The binder covered a stretch of helix and a neighbouring loop on the UPF0102 protein E4695_05495 from Alcaligenaceae. This surface mixed exposed hydrophobic side chains with polar and positively charged ones. Every structure described here was modelled, and every verdict on binding is a prediction drawn from the modelled interface, with nothing measured.

Target sequence: MSQPFTPAALARLAQRRALQRRTRGGNTQPKHLRQSPTQRIGQRYEDRAAQYLQEQGLCILTRNATSPFGEIDLIATDQHTLVFVEVRYRHHAYFDGAAASVNRSKQQRIRLSASFLLSHLCQQHFGGKLPPCRFDVVAFTDAELLWIPDAFT

Starting sequence of the 89-residue minibinder: MFFPFAQFFQILKTLAEANGDEKRKELMKLLKELRKKGSFDDPKDFLRFSKSEESKKILKKLKKIMSKKDFKALLSIKQSFVKEAKKEQ

A model of the two together, with the target as the first chain:
């Protein structure tokens, strides 16, 4: 049984291992680590919300979309519906108290941000046609997640 | 294709629909009247709108029902669209 690997195969294997440099990934992506501590905490909840919604069958289109009226945490599709998602962290008791968990001023800024982005989203994802739209909330209380579809209009 | 008036008009429509009161009804009337003047997908139409008496009425009503922060943002958006519309002349 003296059929060793060919010299070319061994060279390719050695090249693959030499190119497997864990620190080079850090050198080529310096800006992805420049978030403040508060932004990192908020992004963890947004990441968990996005993962949860994907498990429920939604497709995530955009994260942290910016407008002059504020940011929209997640933008997704649920079949043919365009879904704008607000991700929140609150004590559990107050969220059970309602749709009022996102106050009216914040709701209006989310609506305005959605309206600002809508023309672009329609062109990019819906062939220039206006889809049905919906506003969802994903709320975190300590360690629990509550998804509220159609939380406000 | 991106049209500044269409996007700005959608923002105004969203504001008019949000309150469900008499201010909303009058705003919707003004917006419908603007829509009847034809489609303002053209930069020249948006520039005429931005200087019109109808736009002044709409902005005065919105100033009374919007927070100061949001109204300032709306004016900033309007100015940006005016700038883009002038480039298209």
């Amino acid at each position: 049984m003296s059929q060793p690997f060919t010299p070319a195969a061994l060279a390719r294997l050695a090249q693959r291992r030499a190119l497997q440099r864990r620190t080079r990934g850090g050198n080529t992506q310096p800006k992805h680590l420049r978030q403040s501590p508060t932004q990192r905490i908020g992004q963890r909840y947004e990441d968990r919300a996005a993962q949860y919604l994907q498990e429920q069958g939604l497709c995530i289109l955009t994260r942290n979309a910016t407008s002059p009226f504020g940011e929209i945490d997640l933008i997704a599709t649920d079949q043919h519906t365009l879904v704008f998602v607000e991700v929140r962290y609150r004590h559990h008791a107050y969220f059970d108290g309602a749709a009022a968990s996102v106050n009216r001023s914040k709701q209006q800024r989310i609506r305005l941000s959605a309206s600002f982005l809508l023309s672009h989203l329609c062109q990019q994802h819906f062939g220039g046609k206006l889809p049905p739209c919906r506003f969802d909330v994903v709320a975190f209380t300590d360690a629990e997640l509550l998804w509220i579809p159609d939380a406000f209009t | 294709m991106f049209f500044p008036f269409a996007q700005f008009f959608q923002i105004l429509k969203t504001l008019a629909e949000a309150n469900g009161d008499e201010k909303r009804k009058e705003l919707m009337k003004l917006l419908k009247e603007l829509r009847k003047k034809g489609s303002f997908d053209d930069p020249k139409d948006f520039l005429r709108f931005s200087k019109s008496e109808e736009s002044k009425k709409i902005l005065k009503k919105l100033k009374k029902i919007m927070s100061k922060k949001d109204f300032k943002a709306l004016l900033s958006i309007k100015q940006s669209f005016v700038k883009e519309a002038k480039k298209e002349q």

The starting design reached the target through its first and fifth helices. On helix 1, Q7 formed a hydrogen bond to the backbone of target F116, and Q10 lay against target S115 and L118. Binder I11 touched target F69, S115 and F116, binder T14 met target R111 and S115, and binder L15 rested on target L112. On helix 5, A73 touched target F69, while I77 sat against target P68, F69 and F116. This design was the first baseline. Each variant was made from the current baseline and replaced it only if it ranked higher.

The first variant substituted K to E at position 69 of the binder, and its predicted affinity was compromised. K69, on helix 5, had stood near the like charge of target R109, so a glutamate might have been expected to turn repulsion into attraction. The variant, however, could not be placed on the target with confidence, and no such pairing could be established. The starting contacts did not explain the loss.

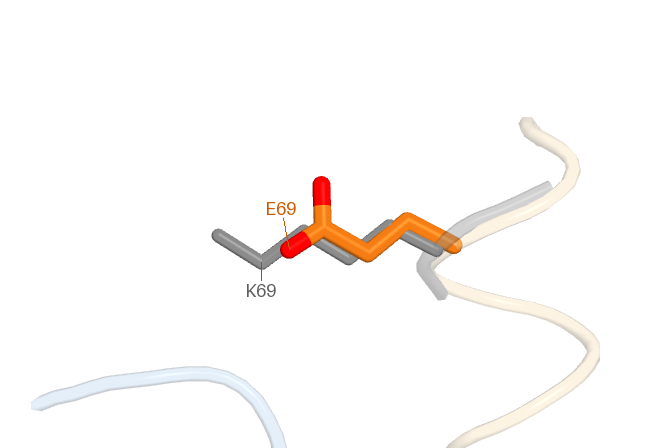
K to E at binder position 69, overlaid on the earlier pose with no target residue near enough to draw; in the close-ups, old side chains are gray, new ones orange and target residues blue. Only one of the repeated predictions is pictured each time, with dashes for its possible hydrogen bonds; the text counts only contacts that most of the models share.

K to E at position 69, combined with S to H at position 80, appeared in the model to weaken binding. S80 lay farther along helix 5 and had no stable contact with the target. Again no reliable binding mode emerged. The histidine did not rescue the charge reversal, and its own effect remained unknown.

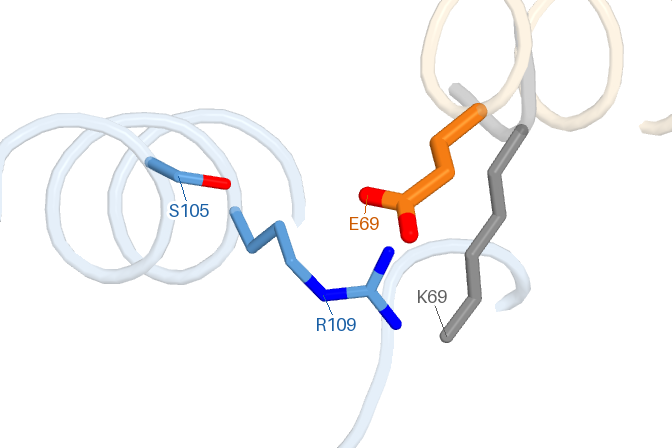
K to E at binder position 69, with target S105 and R109.

Carrying Q to E at position 10 and L to K at position 15, the binder was predicted to be weaker than the baseline. Both original residues had faced the target from helix 1, Q10 against target S115 and L118, and L15 against target L112. The variant's position on the target was uncertain. Putting charges where neutral side chains had been packed may have been costly, since a charge must give up water to be buried, but the two substitutions could not be judged separately.

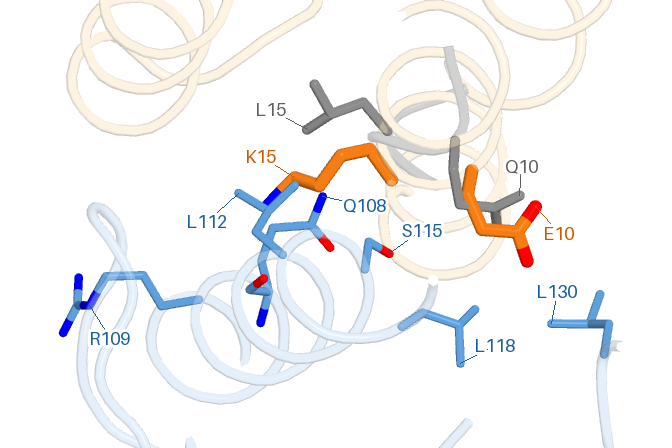
Q to E at binder position 10 and L to K at position 15, overlaid on the earlier pose, with target residues including L112, S115 and L118.

For predicted binding, L to S at position 15 together with L to V at position 74 was harmful. Serine offered little to replace the hydrophobic contact between binder L15 and target L112. L74, on helix 5, had only grazed target F69, and valine shortened that side chain too. A loss of nonpolar surface was a plausible cause, although the model gave no dependable arrangement in which to check it. The starting design remained the baseline.

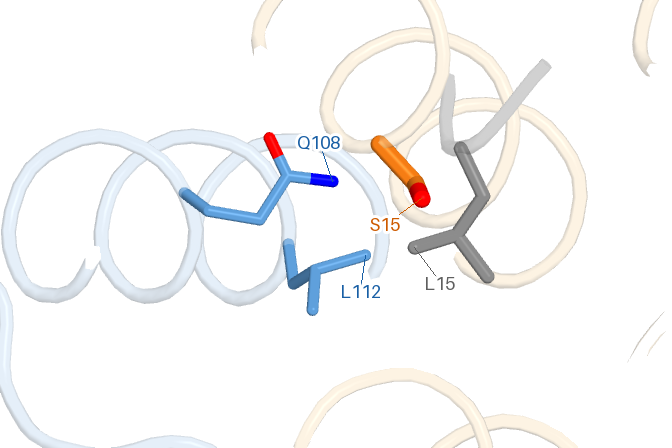
L to S at binder position 15, overlaid on the earlier pose, with target Q108 and L112.

Introducing T to I at position 14 and K to N at position 72 raised the predicted affinity greatly. T14 had leaned on target R111 and formed a hydrogen bond with target S115. I14 gave up that bond but packed against target Q108, R111 and L112, and gained a backbone hydrogen bond with Q108. Isoleucine keeps the branched shape of threonine while replacing its hydroxyl with hydrocarbon, which plausibly suited both the leucine and the aliphatic stems of the glutamine and arginine.

Elsewhere, binder Q7 and I11 lost their contacts with target F116, and binder K69 no longer sat close to target R109. Position 72, on helix 5, made no steady contact before or after. Position 14 was thus the likelier source of the gain, though this variant did not isolate it. Both substitutions entered the baseline.

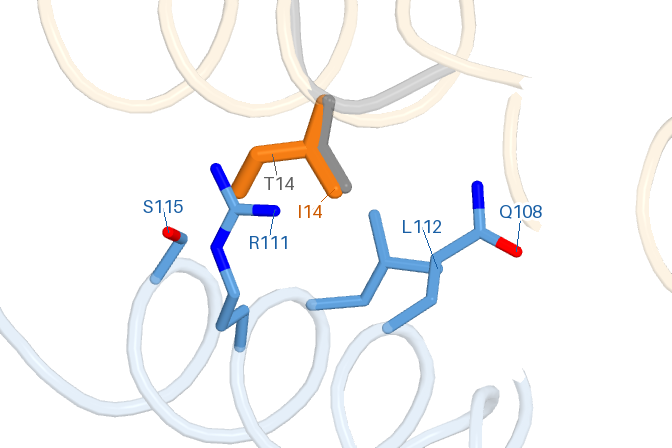
T to I at binder position 14, with target Q108, R111, L112 and S115.

With A to D at position 18, predicted affinity improved. The residue lay in the loop after helix 1, and neither side chain held a lasting contact with the target. Added negative charge might have complemented the arginine-rich surface from a distance, or influenced the loop's shape, but no direct interaction accounted for the gain. D18 was carried forward.

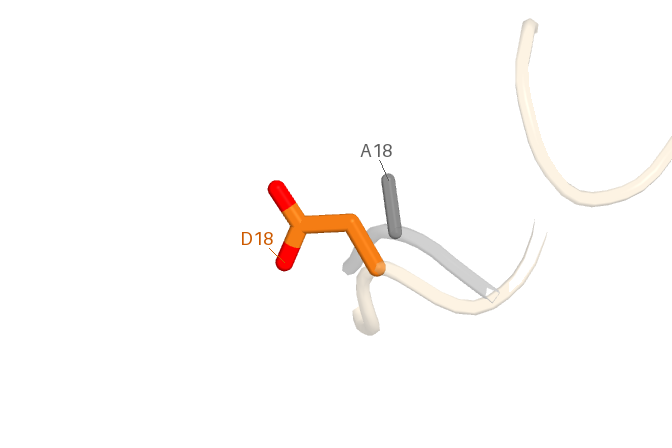
A to D at binder position 18, with no target residue near enough to draw.

K to Q at position 56, paired with I to A at position 77, appeared in the model to strengthen binding. Position 56, on helix 4, stayed clear of the target. On helix 5, A77 kept the contacts that I77 had made with target F69 and F116, despite being much smaller. Other contacts formed around it: binder I11 regained target F116, binder A73 settled against target F69, and binder S76 met target P68. The smaller side chain may have let the helices seat more closely on the aromatic rings, although a contribution from Q56 could not be excluded. The pair became part of the baseline.

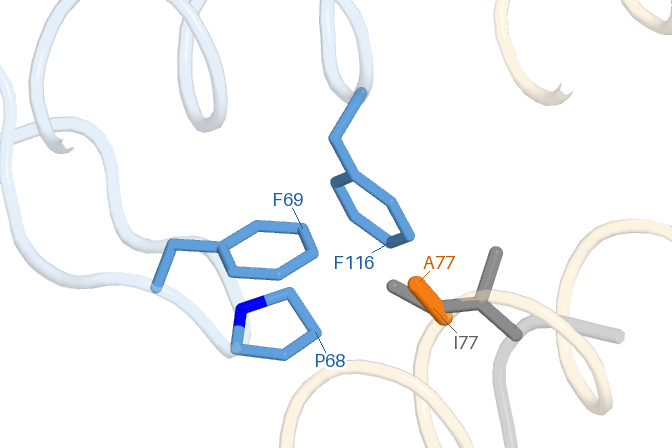
I to A at binder position 77, with target P68, F69 and F116.

Carrying E to K at position 53, the binder was predicted to be about as strong as the baseline. This helix 4 position did not engage the target with either charge, which was consistent with its tolerance. Binder Q7 picked up a hydrogen bond to the backbone of target S115, without evident benefit. The substitution was not kept.

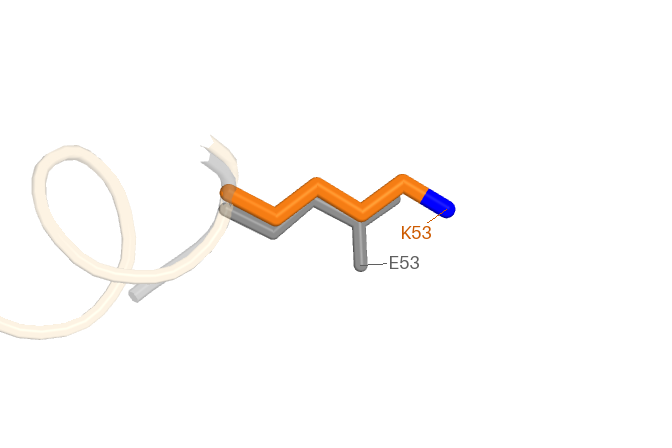
E to K at binder position 53, with no target residue near enough to draw.

For predicted binding, L to I at position 15 together with A to G at position 73 was severely harmful. I15 still touched target L112, as the leucine had. A73 had packed against target P68 and F69, whereas G73 only brushed them. The binder shifted on the target, bringing its D18 against target Q108 and returning its K69 to the vicinity of target R109. Glycine removes a methyl group and tends to destabilize a helix, so it was a reasonable suspect, but the altered branching at position 15 could also have contributed. The baseline stood.

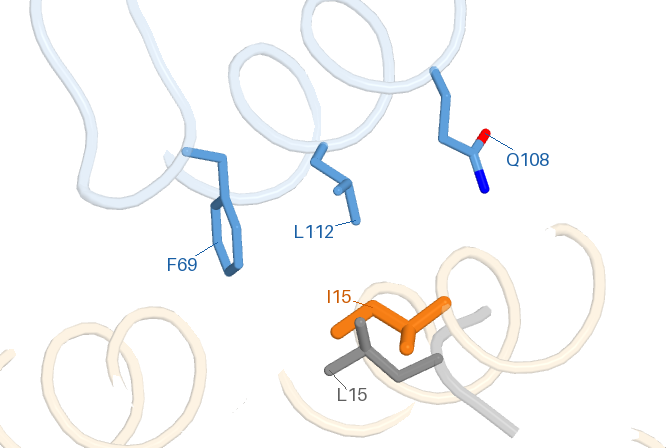
L to I at binder position 15, with target F69, Q108 and L112.

Introducing K to E at position 51 and D to N at position 70 lowered the predicted affinity. Position 51, on helix 3, had no regular target contact in either form. D70, on helix 5, had formed a salt bridge with target R109, and N70 retained only a hydrogen bond. Because asparagine resembles aspartate in shape but lacks its charge, the result suggested that the charge mattered, with the caveat that E51 was present too. Neither substitution was retained.

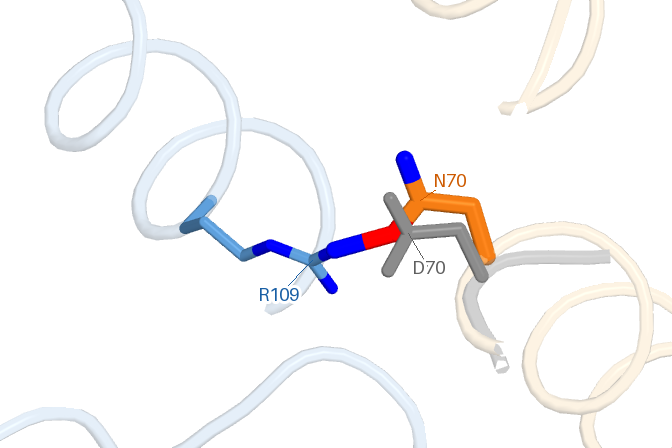
D to N at binder position 70, with target R109.

With I to N at position 14, predicted affinity was badly compromised. N14 preserved the backbone hydrogen bond with target Q108 but lost the packing against target Q108, R111 and L112. As a lone substitution, it showed that this bond was not enough and pointed to the nonpolar side chain as the important feature. I14 stayed.

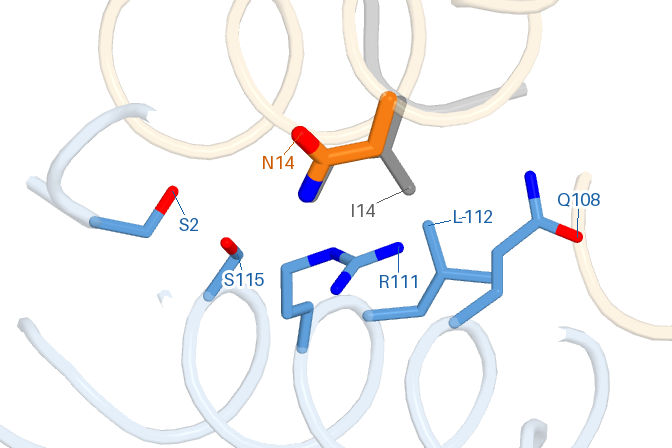
I to N at binder position 14, with target residues including Q108, R111, L112 and S115.

D to K at position 21, along with K to N at position 83, appeared in the model to reduce binding. Neither the loop position 21 nor the helix 5 position 83 touched the target consistently, before or after. The contacts offered no explanation, and the pair was dropped.

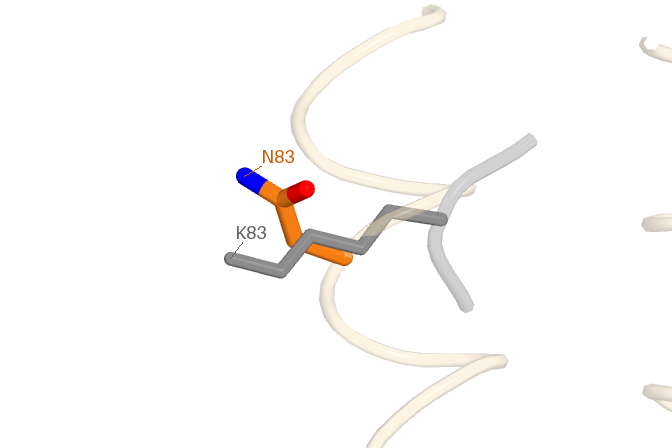
K to N at binder position 83, with no target residue near enough to draw.

Carrying Q to H at position 7 and E to Y at position 17, the binder was predicted to be far weaker than the baseline. H7 kept the glutamine's contact with target L118 and added one with target S119. E17, in the loop after helix 1, had formed a salt bridge with target R111, while the uncharged Y17 found no stable partner. The backbone hydrogen bond between binder I14 and target Q108 also disappeared. These losses probably outweighed the added contact, though neither substitution was tested alone, and neither was kept.

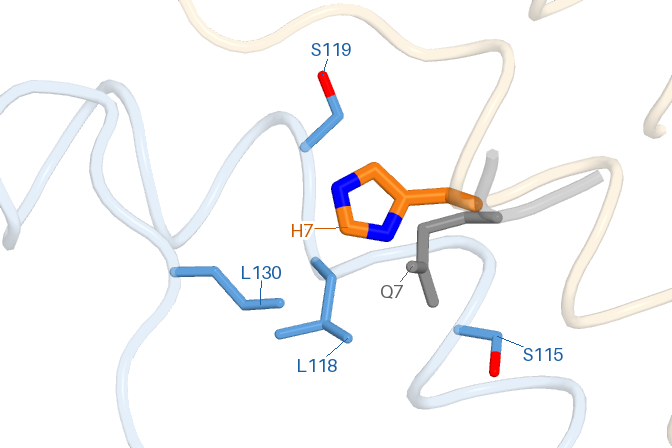
Q to H at binder position 7, with target S115, L118, S119 and L130.

For predicted binding, I to K at position 14 was very harmful. The packing of I14 against target Q108, R111 and L112 gave way to a complex that could not be modelled with confidence. Lysine would have brought a long, positively charged side chain to a nonpolar site beside an arginine, a likely mismatch in both shape and charge. The baseline was unchanged.

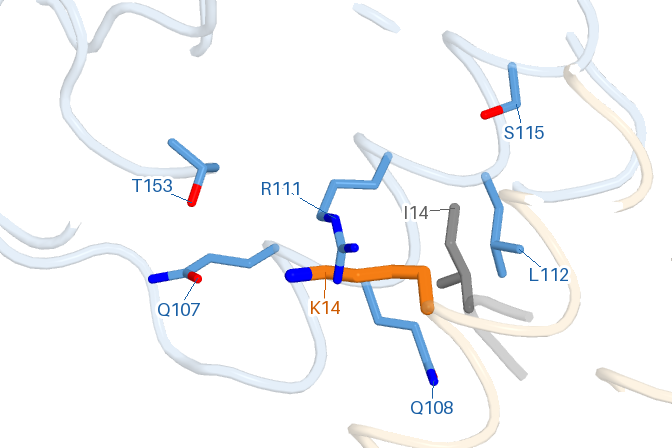
I to K at binder position 14, overlaid on the earlier pose, with target residues including Q108, R111 and L112.

Introducing I to M at position 14 sharply lowered the predicted affinity. M14 still lay against target R111 and L112, but lost both the packing and the backbone hydrogen bond with target Q108. The salt bridge from binder E17 to target R111 was lost as well. Hydrophobicity alone therefore seemed insufficient. Taken with the results for threonine, asparagine and lysine, this suggested a site suited to a side chain that was both nonpolar and compactly branched. Isoleucine was retained.

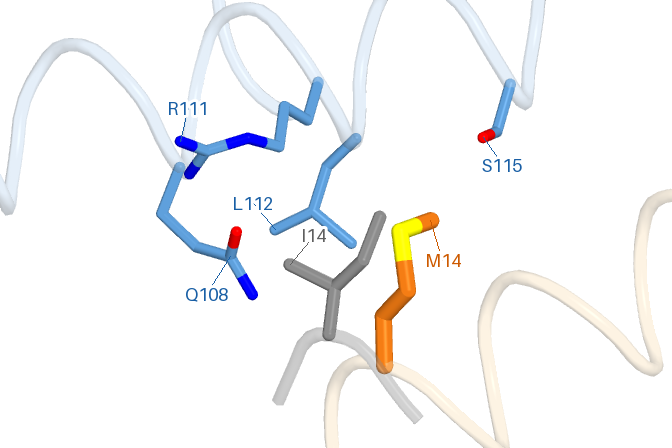
I to M at binder position 14, with target Q108, R111, L112 and S115.

With Q to D at position 10, predicted affinity was essentially unaltered. In this baseline Q10 made only glancing contact with target S115, and D10 did the same. So marginal a position could apparently accept a shorter, charged side chain, but gained nothing from it. Q10 was kept.

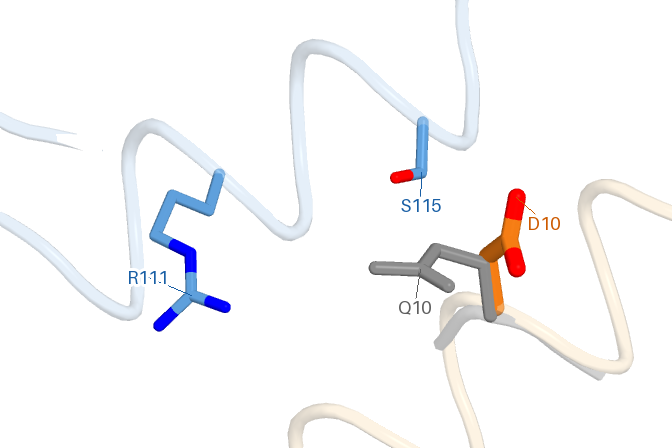
Q to D at binder position 10, with target R111 and S115.

The best design overall carried T to I at position 14, A to D at position 18, K to Q at position 56, K to N at position 72 and I to A at position 77. It was predicted to bind far better than the starting design, and its interface was modelled with confidence.

Final sequence: MFFPFAQFFQILKILAEDNGDEKRKELMKLLKELRKKGSFDDPKDFLRFSKSEESQKILKKLKKIMSKKDFNALLSAKQSFVKEAKKEQ

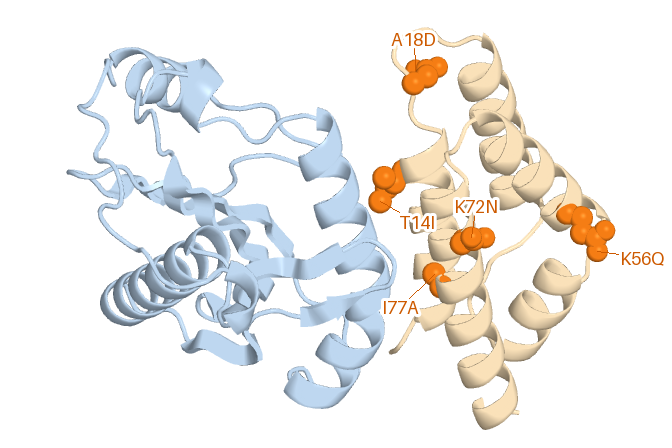
The whole final complex, with the target pale blue, the binder pale orange and the side chains that differ from the start as orange spheres.

The predictions favored a nonpolar centre flanked by acidic residues. On binder helix 1, the clearest preference was for isoleucine at position 14, against target Q108, R111 and L112. Beside it, I11 spanned target F69, L112, S115 and F116, L15 covered target L112, and Q7 reached target L118. On helix 5, small side chains suited the target's rings, with A73 on target P68 and F69, and A77 on target F69 and F116. Binder S76 added contact with target P68, and binder S80 and F81 with target F116. At the edges, binder E17 and D70 paired with target R111 and R109, and aspartate was preferred to alanine at position 18 despite having no steady partner.

The changes most clearly disfavored were asparagine, lysine or methionine at binder position 14, and glutamate at position 69 of the starting design. Paired substitutions also cautioned, less conclusively, against replacing L15, placing glycine at position 73, or removing the negative charge at position 17 or 70.